The target is RNA polymerase sigma-70 factor, ECF subfamily, from Bacillales.

Target sequence: MSYSTQIVELAIAGNKQAFEQLLKFESEKLYKIAFLHMRNKEDALDVLQEATYKAYTSIHQLKSPAFFSTWLVKILIRTAYKELERKKKMIQLPEETILFILESNQELDPSIDLSEALAFLNVDYRNVITL

Starting nanobody, numbered sequentially along its chain: EVQLQASGGGLVQAGGSLRLSCAASGSIYRVLGWAWYRQSPGKERELVAKSNSRSSDYADSVKGRFTISNDAAKNTVDLQMNSLKPEDTAVYYCNALVLLSPTNWLDSDEVWGQGTQVTVSS

Predicted starting complex, target first:
Amino acid sequence: MSYSTQIVELAIAGNKQAFEQLLKFESEKLYKIAFLHMRNKEDALDVLQEATYKAYTSIHQLKSPAFFSTWLVKILIRTAYKELERKKKMIQLPEETILFILESNQELDPSIDLSEALAFLNVDYRNVITL
Amino acid sequence: EVQLQASGGGLVQAGGSLRLSCAASGSIYRVLGWAWYRQSPGKERELVAKSNSRSSDYADSVKGRFTISNDAAKNTVDLQMNSLKPEDTAVYYCNALVLLSPTNWLDSDEVWGQGTQVTVSS
């Protein structure tokens, strides 16, 4: 089931139930993206949890509801990069992969399959599916 | 500074067509996405259409009548509006999510254009 911009606008205005509904739609995609960066389930879930918290506290800054999905993905990627830096790891996804993630995730397909990006990175795909 | 300039509005009879255009200017590395919103007097702004390089989405009220398209080389987006109805009368706004720099993929700006009036007479 897709969600409307009305639900995004309610979340921007502070409605917690609307925000949680949006996260349910986005959570599988967000986990896959976090796993691409962190390379293990525990760290990916930690990044997802932290990114979700940051998104909730900053969603009032989103000016265009149309870009909610891309905005959320950017927060997730920033959170992953900060955690990698804290762990003294140097992981950078190729430019083409990042742009693919950002451009293909604009609320049009919340169940998007990142198999192409994962194949490009030689990641253990089975760990991504366990969400 | 990035700016959006919308054009192509006007007066048209019901059943007619208009094509809106929006051009982005300034130092832009890439446009990640485009949107068209509209606002009628006394009503909340509503999303009409959005697009990126791979897909488009539309409000139910305009599906099958409106088509959004973009030209990455020119940094423009168009909204082709067919079978116009009096209820499509509104100020239409273009909106873009832009990357300003090739070295900071996560630093993007939301940019809004000035509105263009569309009036559909019965």

Every structure and every effect on binding described here is computed, not measured.

## Design 1: positions 50 and 97

With K to G at position 50 and L to F at position 97, predicted binding is essentially unchanged, so the starting design stays. Glycine gives up the lysine's contact with target A66, while phenylalanine in CDR3 lies against target F67 and T70, as leucine did. The site seems to accept a larger hydrophobic side chain, although the binder shifts.

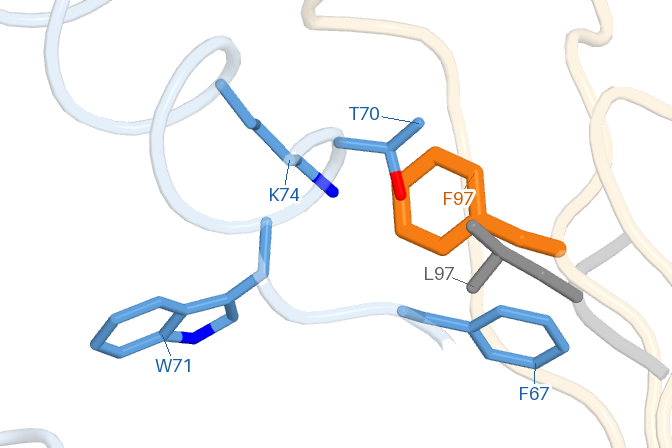
L to F at position 97 beside target F67, T70, W71 and K74, with the old side chain gray, the new one orange and target residues blue. Only one of the repeated predictions is pictured each time, with dashes for its possible hydrogen bonds; some don't hold up in repeat predictions, and the text doesn't count them.

## Design 2: positions 29 and 110

Changing Y to P at position 29 and E to A at position 110 leaves predicted affinity about level, and neither is kept. The old side chains' hydrogen bonds to target E95 and the backbone of K63 and S64 disappear. The binder resettles, with its R30 trading a salt bridge to target E103 for one to E95, which may compensate.

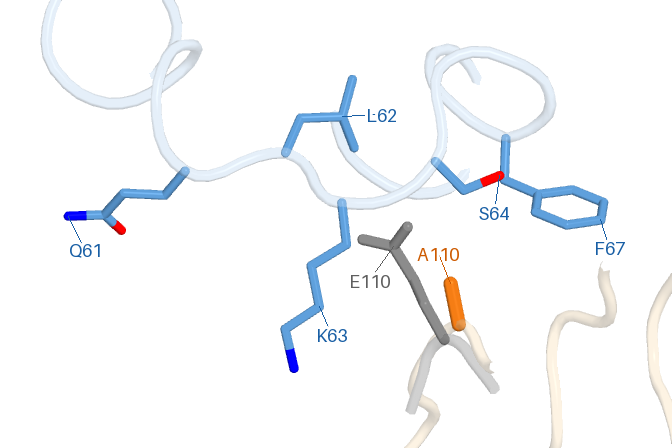
E to A at position 110, near target K63, S64 and F67.

## Design 3: positions 34 and 108

Together, W to S at position 34 and S to H at position 108 score far below the starting design. No reliable complex emerges, so there are no new contacts to examine. Binder S108 had hydrogen-bonded to target K74, whereas W34 only grazed target F67 and may instead support the nanobody's own fold. Either change could be responsible.

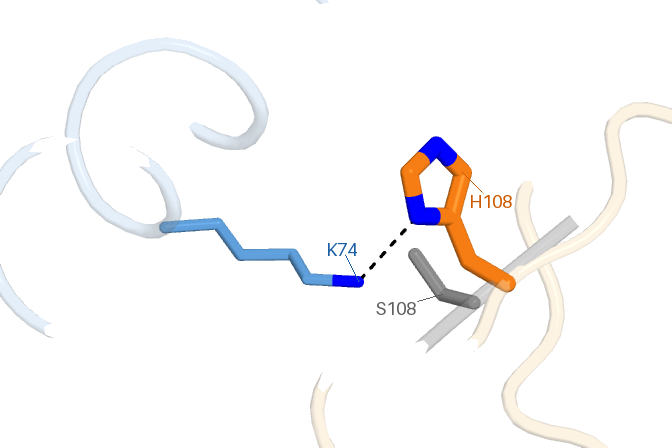
S to H at position 108, with target K74.

## Design 4: positions 53 and 97

Predicted binding is greatly reduced by S to G at position 53 with L to V at position 97. Again the binder cannot be placed with confidence. Glycine lacks the hydroxyl that bonded to target E103, and valine may be too short to cover target F67 and T70, but their effects cannot be separated.

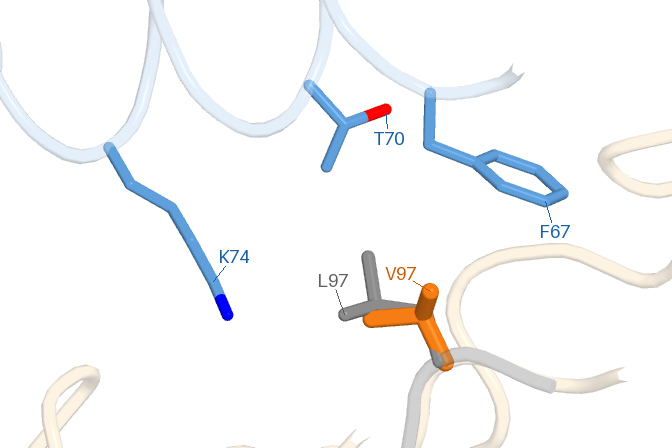
L to V at position 97, beside target F67, T70 and K74.

## Design 5: position 105

On changing W to L at position 105, predicted affinity rises. In CDR3, the tryptophan rested on target helix residues E95, I98 and L99; leucine keeps I98 and touches T70. A compact aliphatic side chain probably fits between these helices more easily than a broad indole. This becomes the best design so far.

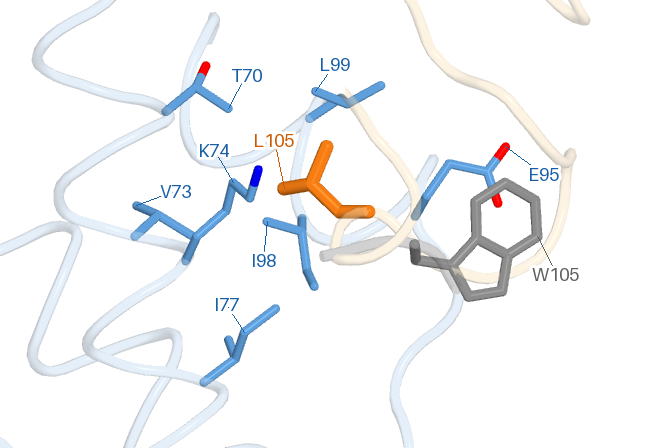
W to L at position 105, among target T70, E95, I98 and L99.

## Design 6: positions 53 and 108

Adding S to N at position 53 and S to T at position 108 improves predicted binding, and both are carried forward. Each serine's hydrogen-bond partner is retained, and each larger side chain now also leans on it: binder N53 on target E103, binder T108 on target K74. The snugger polar contacts plausibly help, though neither change can take the credit alone.

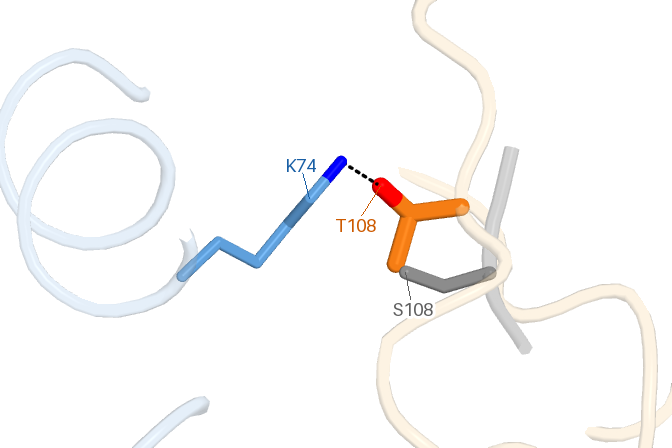
S to T at position 108, next to target K74.

## Design 7: position 104

N to D at position 104 makes no appreciable difference to predicted binding, and design 6 remains the best design so far. Neither side chain at this CDR3 position holds a lasting contact with the target, so the added charge presumably has little to act on.

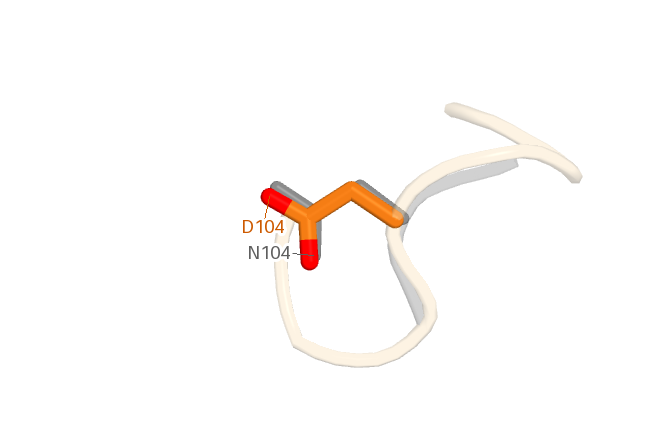
N to D at position 104, with no target residue near enough to show.

## Design 8: positions 53 and 99

The pairing of N to H at position 53 with L to Y at position 99 is far inferior to design 6 by the score. Histidine still touches target E103 but loses the hydrogen bond. The binder's new Y99 presses on target L99 and L102, where its leucine made only glancing contact. The lost bond or crowding by the ring could explain the drop.

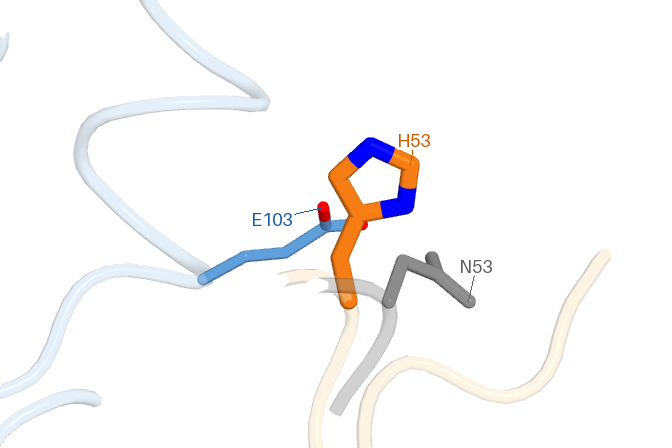
N to H at position 53, beside target E103.

## Design 9: position 106

L to Y at position 106 is predicted to diminish binding. Like leucine, tyrosine nestles against target K74, I77, R78 and Y81, and it adds hydrogen bonds to R78 and Y81. The local contacts therefore do not explain the result. The ring may disturb the fit elsewhere, since binder R45 loses its salt bridge to target E9.

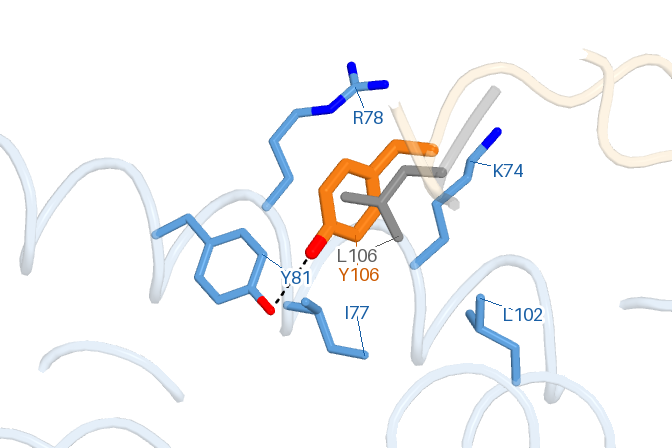
L to Y at position 106, among target K74, I77, R78 and Y81.

## Design 10: positions 33, 59 and 105

Combining G to L at position 33, A to S at position 59 and L to Y at position 105 scores below design 6. Binder L33 gains contact with target F67, S59 makes no stable contact, and Y105 meets target E95 and I98 as leucine did. A preference for leucine over aromatics at 105 would agree with design 5, but this design does not isolate it.

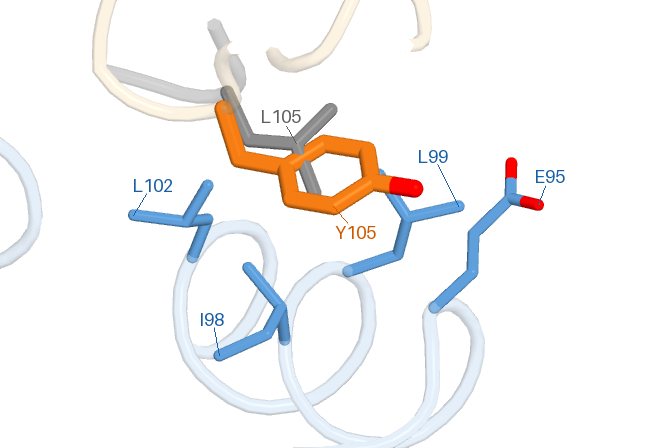
L to Y at position 105, near target E95, I98, L99 and L102.

## Design 11: positions 57, 104 and 110

With D to N at position 57, N to D at position 104 and E to D at position 110, predicted binding is improved, and all three enter the best design so far. Binder residue 57 lets go of target M1, and 104 still has no steady partner. The shorter D110 stays against target K63 and bonds to the S64 backbone, but drops glutamate's other hydrogen bonds.

Meanwhile, framework Y37 regains its contacts with target S64 and P65. The source of the gain is unclear, although the change at 104 was neutral alone.

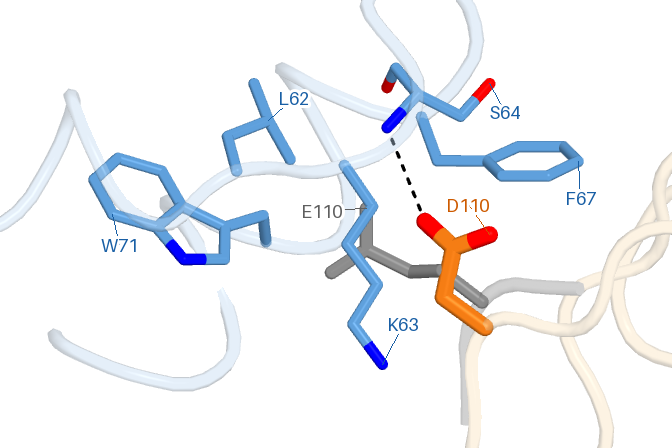
E to D at position 110, beside target K63, S64 and F67.

## Design 12: positions 52 and 102

Predicted affinity falls sharply with N to D at position 52 and P to L at position 102. Binder N52 had hydrogen-bonded to the backbone of target E103; aspartate loses that bond and puts a negative charge near the glutamate. Binder residue 102 only brushes target E95 in either form, but removing its proline could also loosen CDR3.

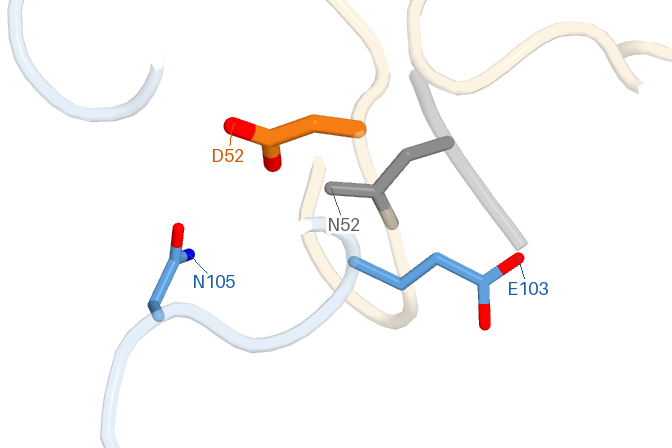
N to D at position 52, near target E103 and N105.

## Design 13: positions 33 and 97

G to D at position 33 plus L to Q at position 97 scores far below design 11, and no trustworthy binding arrangement is found. Both original residues lay near target F67, with the leucine directly against it. Surrounding that aromatic ring with charged and polar groups probably spoils a hydrophobic contact.

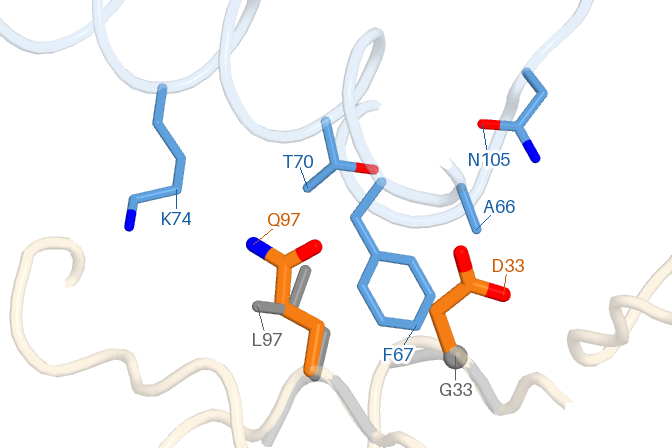
L to Q at position 97 and G to D at position 33, overlaid on the earlier design's pose near target A66, F67 and T70.

## Design 14: position 105

The single change L to E at position 105 greatly reduces predicted binding. Leucine sat on target E95 and I98, whereas glutamate forms salt bridges with target K54 and K82 in a shifted complex. The move brings binder R30 near the like-charged target K74 and separates binder Y29 from target E95. The original site, acidic and hydrophobic, appears to reject a carboxylate.

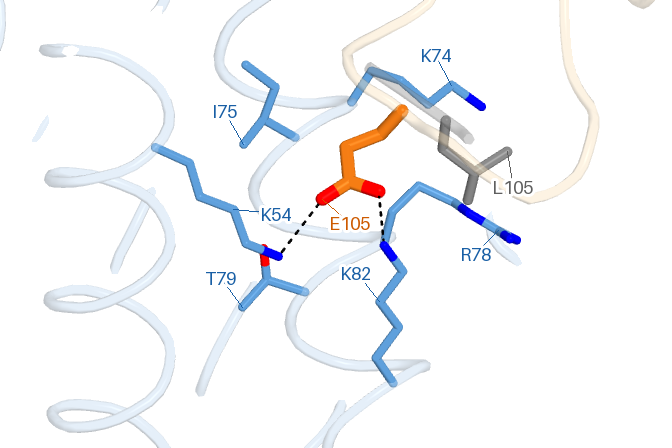
L to E at position 105, with the old binder overlaid on the new pose, near target K54, I75, R78 and K82.

## Design 15: position 106

Changing L to H at position 106 is inferior to design 11 by the score. Leucine lay against target K74, I77, R78, Y81 and L102, while histidine engages only R78. Its hydrogen bond there apparently cannot repay the lost nonpolar contact.

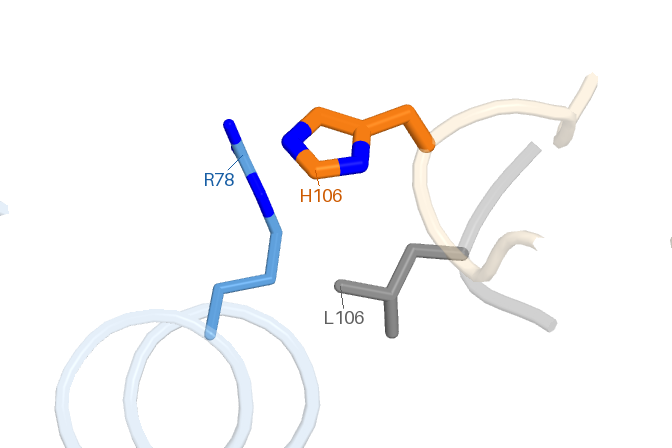
L to H at position 106 beside target R78, with the old binder overlaid on the new pose.

## Design 16: position 106

With L to P at position 106, predicted affinity falls steeply. Proline merely skims target K74 and R78, losing leucine's broad contact and its backbone hydrogen bond to R78. Its ring also restricts the backbone, which may distort CDR3.

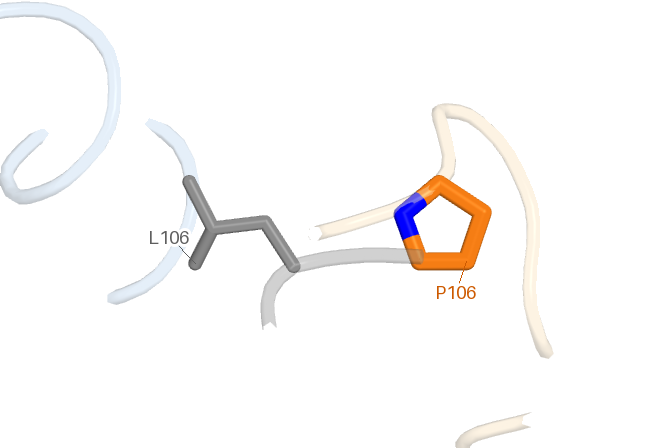
L to P at position 106, with the old binder overlaid on the new pose and no target residue near enough to show.

## Design 17: position 52

Predicted binding is effectively unchanged by N to S at position 52, so the asparagine stays. Serine preserves the hydrogen bond to the backbone of target E103, suggesting that either small, neutral polar side chain serves at this CDR2 position.

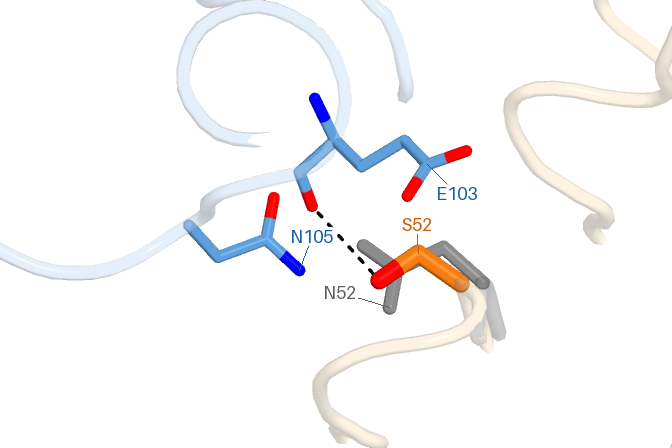
N to S at position 52, near target E103 and N105.

## Design 18: positions 32 and 54

L to T at position 32 with R to K at position 54 is predicted to diminish binding greatly. In CDR1, threonine keeps leucine's contact with target E103 but loses L102, while lysine rests on target F100 as arginine did. The lost hydrophobic contact is a plausible cause, though the lysine cannot be excluded.

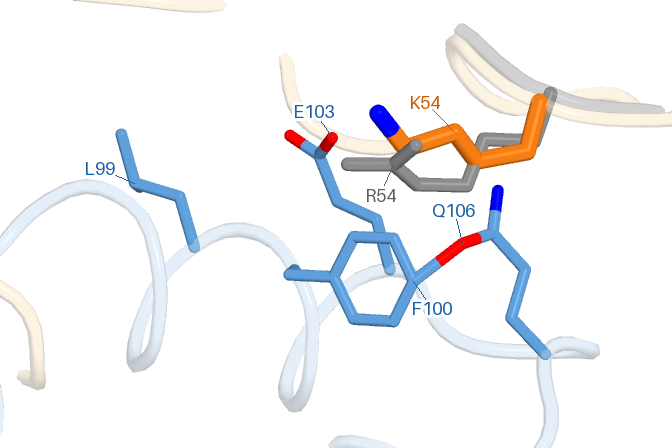
R to K at position 54, near target L99, F100 and E103.

## What the target wants

The best design overall is design 11, which scores far above the start and has a confidently predicted interface. It carries S to N at position 53, D to N at 57, N to D at 104, W to L at 105, S to T at 108 and E to D at 110.

Final sequence: EVQLQASGGGLVQAGGSLRLSCAASGSIYRVLGWAWYRQSPGKERELVAKSNNRSSNYADSVKGRFTISNDAAKNTVDLQMNSLKPEDTAVYYCNALVLLSPTDLLDTDDVWGQGTQVTVSS

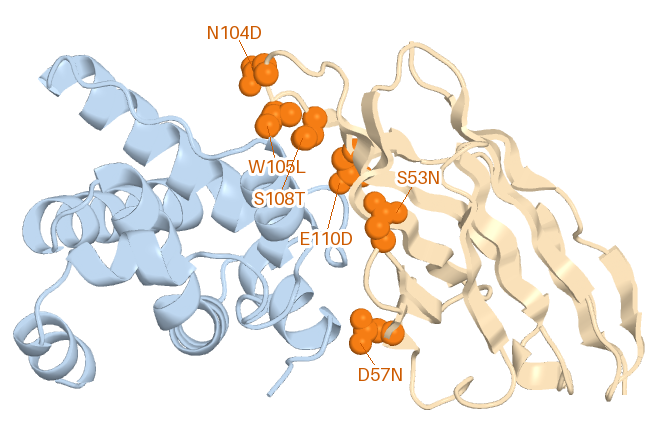
The final complex, with the target pale blue, the binder pale orange and side chains that differ from the start as orange spheres.

Most clearly, the predictions favor leucines at binder positions 105 and 106, the first against target E95 and I98, the second among K74, I77, R78, Y81 and L102. Combined changes also suggest keeping leucine at 32 for target L102, and leucine or phenylalanine at 97 for target F67 and T70.

Around these hydrophobic contacts, they favor modest, neutral hydrogen-bonding side chains: asparagine or serine at 52 and asparagine at 53 facing target E103, and threonine at 108 facing target K74. In the final model, binder Y37, N95, D110 and W112 hold the target loop from K63 to F67.

They disfavor glutamate or tryptophan at 105 and tyrosine, histidine or proline at 106. Less certainly, they disfavor aspartate at 33 or 52 and shorter or polar residues at 97. On this surface, a new hydrogen bond or salt bridge does not appear to make up for displacing a well-fitted leucine.